# A helical minibinder against a Paracoccus aurantiacus ATPase

The starting design is a 72-residue minibinder that lays two helices, joined by a short loop, across a largely helical face of an ATPase from Paracoccus aurantiacus. All structures and outcomes here are computed predictions, untested by experiment.

Target sequence (possibly a single domain): MDFTVFCIFDHPPAKVYAAVAEPDQLQQHFTTAGAKGVMQSGATVTWEFADFPGPFDVQVIEAVPGEKLVFDWGHPSGDGRNRVTFTFEEIAPGRTRVEVSETGWQPTADGLKFAYGNVMGWSYMLATMRTWLDHGISRREGMFR

Starting binder: GDGFLSQEEFLEAILRFILKKITIFLYIKFQDLPDDAGNDEVYDEKMDKLFDSFEEMKKKPEKFVEKLEKSS

In silico complex, binder last:
């Protein structure tokens, strides 16, 4: 069982990709307790979230700059390791559609409950990433006020 | 493929439909948030309502799926 979320960014794919792959940027809009390591094929990077116990090891399967990120992780909602795919498609000059897909959810009531957490998590990440790219503002901490 | 589904295939189709509805709901709600720092009170109010709506929206589908699992 899987899901896909998306957002459109008024920035070129290389810039949007860097906001995810570069730890100094990712910690501004997503990994608010820190990020270590640039996402590269075969690397293991570390993510920490202020609102979740961590750290989380992220195994990067494939990193194609400006186009695609594929990784496996043990997600914050707790059950197992899932595969996440980011795609970055230039839909017009300086405009990028990002899709985030996550698979590995059990097709059960419990799997649904865990998947809800990450549908929310990725949807929120895409919104805070757009605010970061557009304005240089960190909004991640507002999710649980 | 064919017009006949197993109980497991039917349950998975329902779960995919529920997740798709949630993704559309969250997309719309996050698009409605102000994206500048000068509007923190409006942002906070809308985020609180979004979170409350999300928590409420989960309840009926979760109960429905639990019932389907028990009847299979």
């Amino acid at each position: 069982m899987d899901f896909t979320v998306f957002c459109i960014f008024d920035h070129p794919p290389a810039k949007v990709y860097a906001a995810v792959a570069e730890p100094d940027q990712l910690q501004q809009h997503f990994t608010t307790a820190g990020a270590k390591g640039v996402m590269q094929s075969g690397a293991t990077v570390t993510w920490e979230f202020a609102d979740f116990p961590g750290p989380f090891d992220v195994q990067v399967i494939e990193a194609v700059p400006g186009e695609k990120l594929v990784f496996d992780w043990g997600h914050p909602s707790g059950d197992g390791r899932n595969r996440v795919t980011f795609t970055f498609e230039e839909i017009a000059p300086g405009r990028t559609r990002v899709e985030v897909s996550e698979t590995g959810w059990q097709p059960t009531a419990d799997g649904l409950k865990f998947a809800y957490g990450n549908v929310m998590g990725w949807s929120y990440m895409l919104a805070t990433m757009r605010t970061w790219l557009d304005h240089g503002i960190s909004r991640r901490e507002g999710m649980f006020r | 493929g064919d017009g006949f589904l197993s109980q497991e295939e039917f349950l998975e189709a329902i779960l995919r439909f529920i997740l798709k509805k949630i993704t559309i709901f969250l997309y719309i709600k996050f698009q409605d948030l102000p994206d500048d720092a000068g509007n923190d009170e409006v942002y906070d109010e809308k985020m609180d309502k979004l979170f409350d709506s999300f928590e409420e929206m989960k309840k009926k589908p979760e109960k429905f799926v639990e019932k389907l699992e028990k009847s299979s």

The binder's first helix runs L15, I18, L19, I22, L26 and F30 along the target surface from L112 to A127. Its second helix brings M47, L50, F54 and K58 against target Y124, M120 and Y116, while binder D40 and D44 pair with target R139 and R145. Each round makes replacements in the template, the best design so far, and is judged against it.

## Round 1: L15→R and K58→L

Binder L15 rests on target M1, P107, T108 and L112, and binder K58 lies against target Y116. Replacing both is predicted to be strongly deleterious. The variant has no reliable placement on the target, so contacts cannot say which change is responsible, and the template stays.

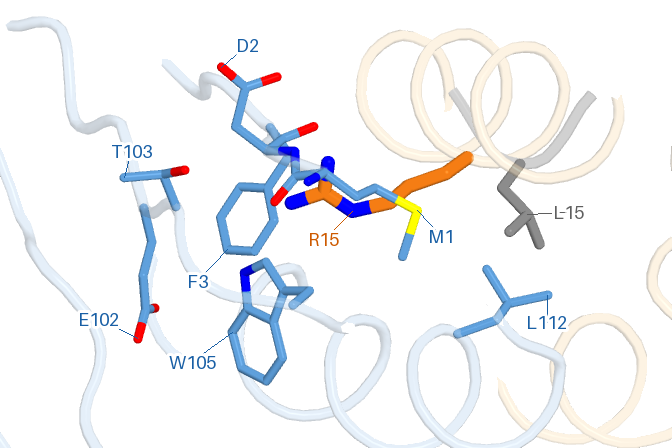
L15→R, with the variant laid onto the template's pose, near target M1, W105 and L112; in all close-ups the old side chain is gray, the new one orange and target residues blue. Only one of the repeated predictions is pictured each time, with dashes for its possible hydrogen bonds; only those that persist from model to model count as bonds in the text.

## Round 2: F51→K, K58→L and E62→Y

In the template, F51 touches target F144, K58 target Y116, and E62 target K113 and Y116. The variant is predicted to bind far more weakly and is dropped. Its pose is uncertain, though putting a charge in place of an interface phenylalanine is one plausible cost.

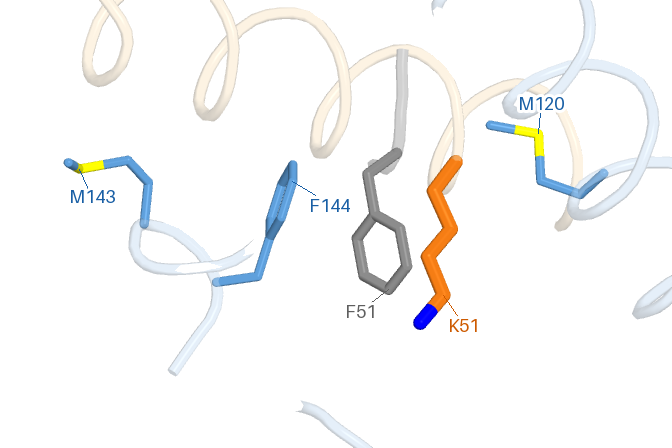
F51→K beside target M120, M143 and F144.

## Round 3: I22→M and M47→L

Binder I22 contacts target Y116, and binder M47 contacts target Y124. Although both replacements stay hydrophobic, together they are expected to hurt badly. No dependable pose emerges to explain why, and the pair is set aside.

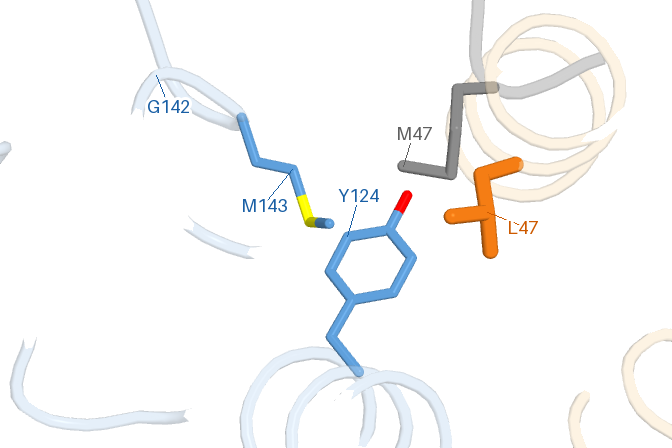
M47→L beside target Y124, G142 and M143.

## Round 4: D44→N and D48→Y

Binder D44 forms a salt bridge with target R145, which binder D48 only grazes. These replacements are predicted to be deleterious and are not kept. Neither new residue holds a stable contact, probably because removing both carboxylates leaves the arginine without a charge partner.

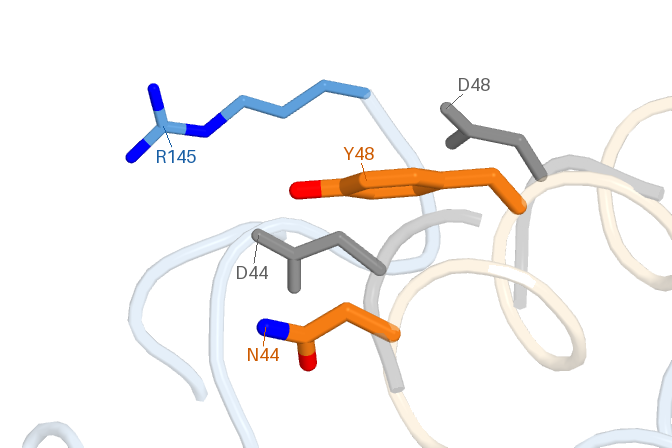
D44→N and D48→Y near target R145.

## Round 5: M47→L and P61→D

Binder M47 sits on target Y124, while binder P61 just reaches target Y116. This pair is predicted to be beneficial and becomes the template. L47 keeps the contact with target Y124, and D61 both leans on target Y116 and hydrogen-bonds to it. Elsewhere, binder P34 gains target T131, and binder E62 loses target Y116.

A carboxylate suits a tyrosine hydroxyl, and removing a proline may ease the helix, though neither replacement is tested alone. Leucine at 47 is evidently acceptable here, which casts suspicion on I22→M, or the combination, in round 3.

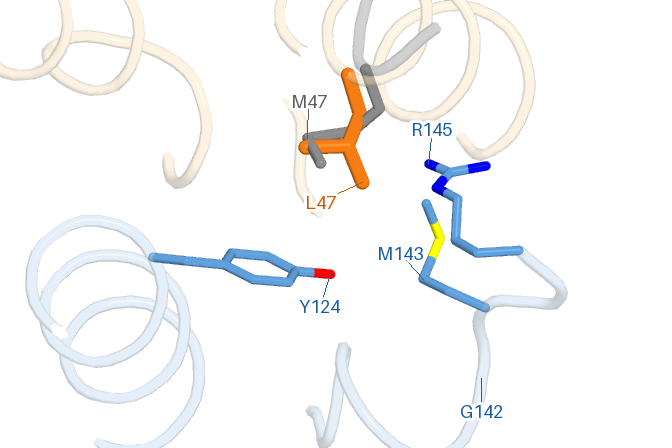
M47→L among target Y124, G142, M143 and R145.

## Round 6: E12→A, Y27→Q and K58→L

Binder E12 touches target P107, and binder Y27 touches target F6. Binder K58 now meets target Y116 through both packing and a backbone hydrogen bond. The three replacements are expected to hurt, so the template stands.

A12 hardly reaches target P107, Q27 stays on target F6 and bonds to its backbone, and L58 keeps the packing against target Y116 without the hydrogen bond. These small losses may add up, along with binder P34 leaving target A127 and R130.

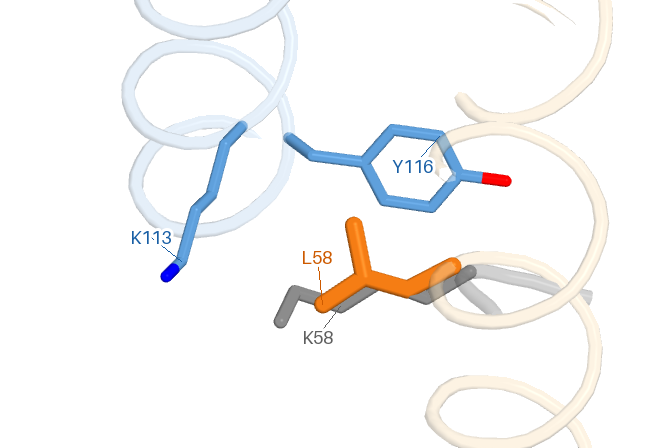
K58→L beside target K113 and Y116.

## Round 7: A37→S, G38→L and N39→D

In the binder's loop, A37 touches target T131 and makes a backbone hydrogen bond with target R139, which G38 and N39 merely brush. The changes are predicted to be neutral and are not adopted. S37 retains the hydrogen bond but loses target T131, and L38 and D39 find no lasting partner. The loop seems to tolerate some variation.

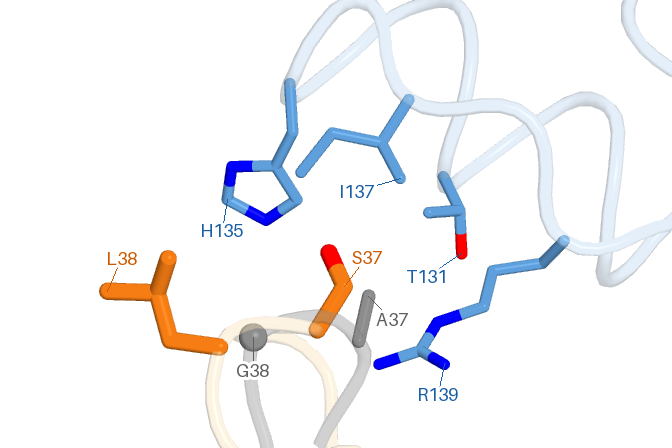
A37→S and G38→L near target T131, H135, I137 and R139.

## Round 8: T23→I, Y43→M and K58→L

Binder T23 contacts target V5, binder Y43 lies along target R139, and binder K58 holds target Y116. This variant is predicted to bind much more weakly and is discarded.

I23 adds target V119 and L58 adds target K113, but M43 scarcely meets target R139, L58 lacks the hydrogen bond, and the first helix shifts toward target W105. Extra hydrophobic contact apparently fails to compensate. Every variant carrying K58→L so far has fared poorly, though always with other replacements.

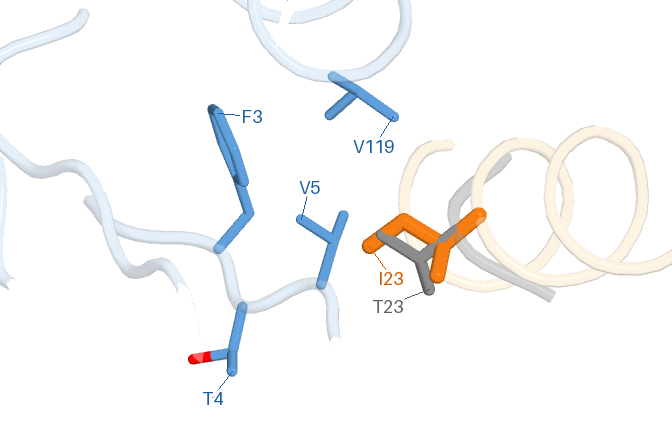
T23→I beside target F3, T4, V5 and V119.

## Round 9: D35→E, A37→E and N39→R

Template D35 forms a salt bridge with target R130, A37 contacts target T131 and R139, and N39 grazes target R139. The set is predicted to be strongly deleterious and goes no further.

E35 loses the bridge despite keeping its charge, while E37 and R39 only skim target H135 and R139, respectively. Binder D36 picks up a bridge to target R139, but binder F30 leaves target M120 and Y124. The rearranged loop may be pulling the hydrophobic center out of register.

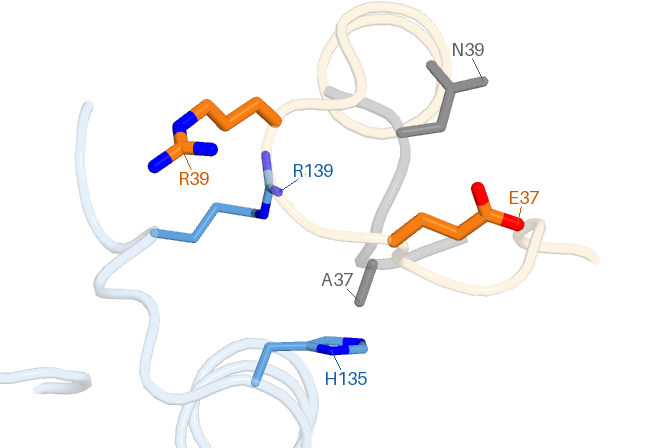
A37→E and N39→R near target H135 and R139, with the old binder laid onto the new pose.

## Round 10: F51→Y and K58→D

Binder F51 now rests on target M120 and Y124, and binder K58 is against target Y116. The replacements are expected to hurt severely and are rejected. No trustworthy pose is found. A hydroxyl in a hydrophobic patch and a short acid in place of lysine's long chain could each contribute.

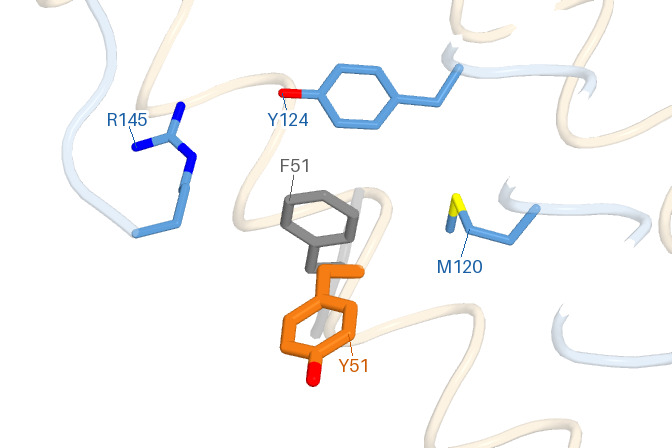
F51→Y, with the variant laid onto the template's pose, near target M120, Y124 and R145.

## Round 11: L47→Q and F54→M

Binder L47 contacts target Y124, and binder F54 spans target Y116 and M120. The variant is predicted to bind more weakly, leaving the template unchanged. Q47 trades packing for a hydrogen bond to target Y124, while M54 keeps the phenylalanine's partners. The bond may be poor payment for lost nonpolar contact, although methionine could also fit less well.

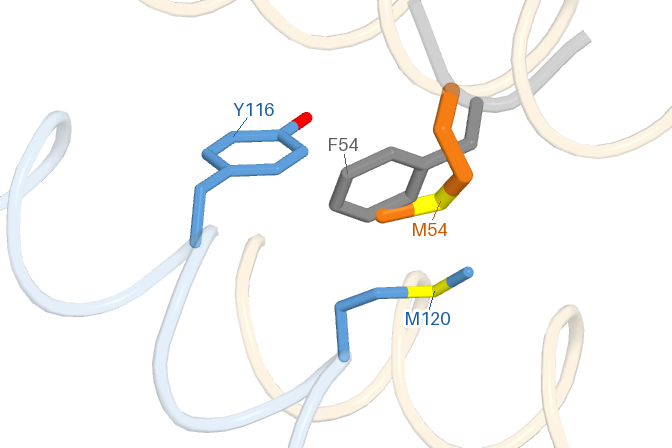
F54→M beside target Y116 and M120.

## Round 12: L47→S and F54→M

The same template residues are replaced, L47 on target Y124 and F54 on target Y116 and M120. This pair is predicted to be strongly deleterious and is also dropped. M54 again keeps its partners, but S47 makes no sustained contact, and binder F30 loses target M120.

Only position 47 differs from round 11, so the larger penalty belongs to serine in place of glutamine. The position probably needs enough length to reach target Y124.

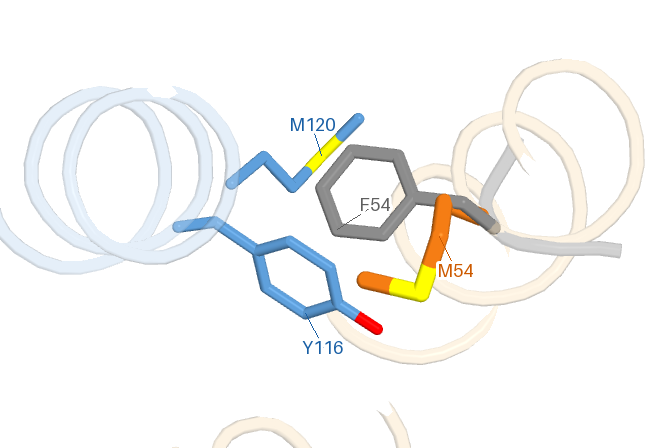
F54→M, in the variant carrying L47→S, beside target Y116 and M120.

## Round 13: Y43→T and D44→R

Binder Y43 lies on target R139, and binder D44 pairs with target R145. Replacing them is predicted to be neutral, and the template is retained. T43 nearly loses target R139, and R44 gives up the salt bridge but hydrogen-bonds to the backbone of target G142. That bond may offset the losses, and it suggests the bridge at 44 is dispensable while D48 remains.

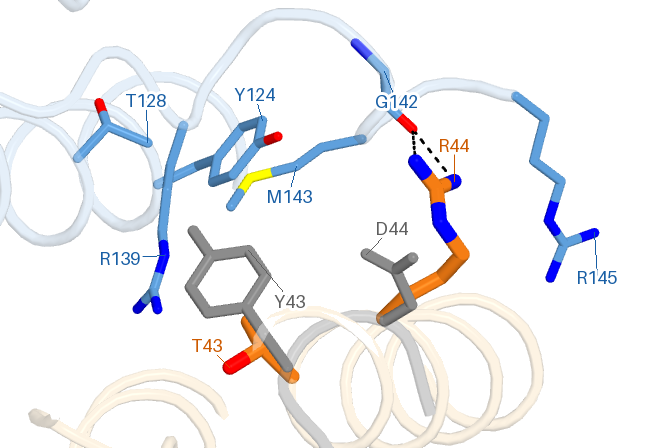
Y43→T and D44→R near target Y124, R139, G142 and R145.

## Round 14: R16→K, D35→P and Y43→F

Binder R16 touches target M1 and pairs with target D2, binder D35 pairs with target R130, and binder Y43 contacts target R139. The variant is predicted to bind far more weakly and is not kept.

F43 preserves its contact, but K16 and P35 both lose their salt bridges, the likelier cause. A second proline next to binder P34 may also distort the end of the helix.

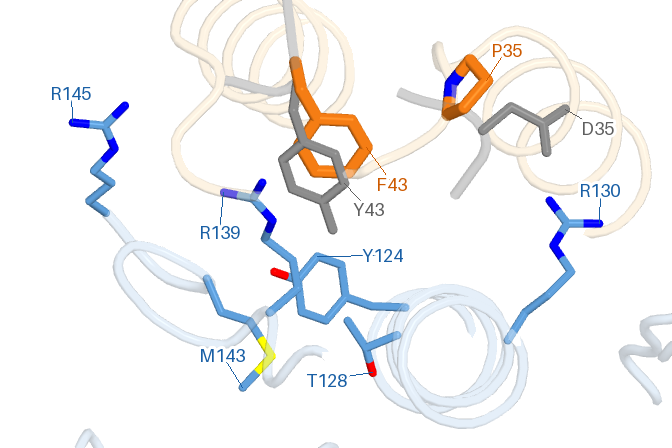
D35→P and Y43→F near target Y124, R130 and R139.

## Round 15: P34→A, G38→L and E62→Y

Binder P34 contacts target A127, R130 and T131, with a backbone hydrogen bond to target H135. Binder G38 grazes target R139, and binder E62 touches target K113. These replacements are expected to help, and all enter the template.

A34 keeps only target R130, but L38 now settles on target H135. Y62 lies against target K113 and Y116 and hydrogen-bonds to the backbone of the former, while binder E66 gains a salt bridge to that lysine. L38 had no partner in round 7, so removing the proline may let the loop present it. E62→Y also appeared in round 2, so any benefit depends on context.

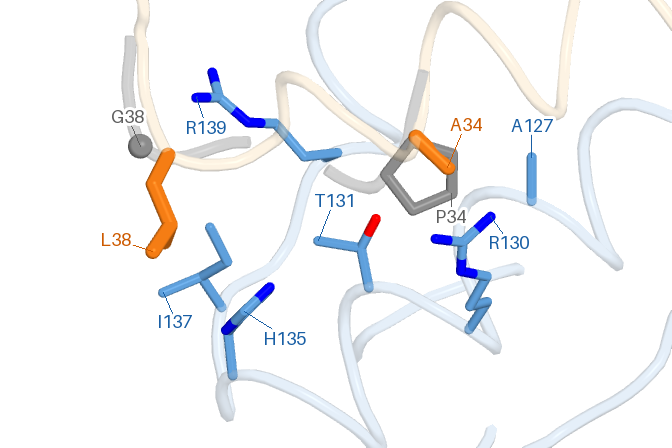
P34→A and G38→L near target A127, R130, T131 and H135.

## Round 16: L15→R and I18→L

Binder L15 rests on target M1, P107, T108 and L112, and binder I18 on target L112. The variant is predicted to bind more tightly and becomes the template.

R15 keeps leucine's partners and adds a hydrogen bond to the backbone of target P107. L18 stays on target L112 and gains a backbone hydrogen bond with target Y116. Arginine's aliphatic stem probably stands in for leucine while its tip satisfies the target's loop. Its poor showing in round 1 may therefore reflect K58→L or the earlier template.

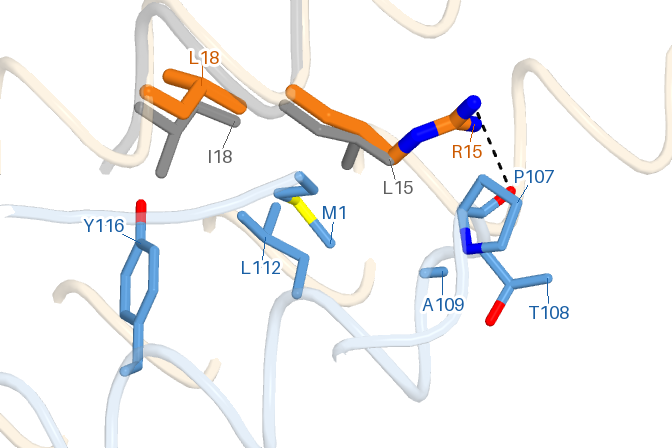
L15→R and I18→L near target M1, P107, L112 and Y116.

## The final design

The round 16 variant is the best overall, with a confidently modelled interface, and is predicted to bind much more tightly than the start. It carries L15→R, I18→L, P34→A, G38→L, M47→L, P61→D and E62→Y.

Final binder: GDGFLSQEEFLEAIRRFLLKKITIFLYIKFQDLADDALNDEVYDEKLDKLFDSFEEMKKKDYKFVEKLEKSS

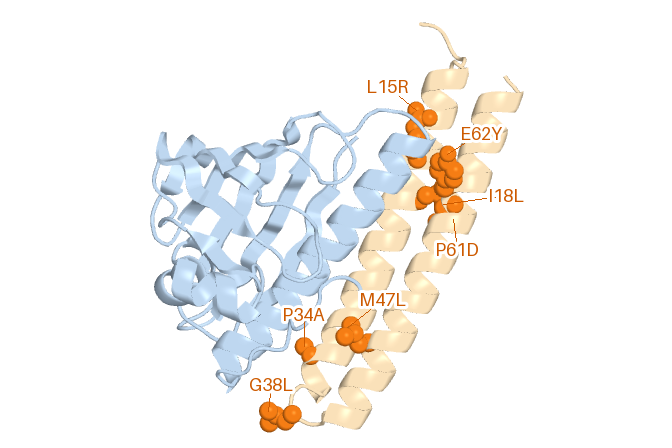
The final complex, with the target pale blue, the binder pale orange and side chains that differ from the start as orange spheres.

## What this target wants

The predictions favor a hydrophobic center over target L112, Y116, V119, M120 and Y124, supplied by aliphatic side chains at binder positions 18, 19, 22, 26, 47 and 50 and phenylalanines at 30, 51 and 54. Around target K113 and Y116, they favor residues that combine packing with polar character: binder K58, D61 and Y62. Binder R15 plays a similar role at target P107.

At the loop end, the favored arrangement puts binder L38 on target H135 and acids opposite the target's arginines: binder D35 at R130, D40 at R139, and D44 and D48 at R145.

The predictions argue against polar residues at binder position 47, especially short ones, and against removing both acids facing target R145. Replacing binder D35, F51 or K58 always accompanies a poorer outcome, although none is changed alone. Since the same replacement can appear in both better and worse variants, these preferences are best trusted in the combinations modelled here.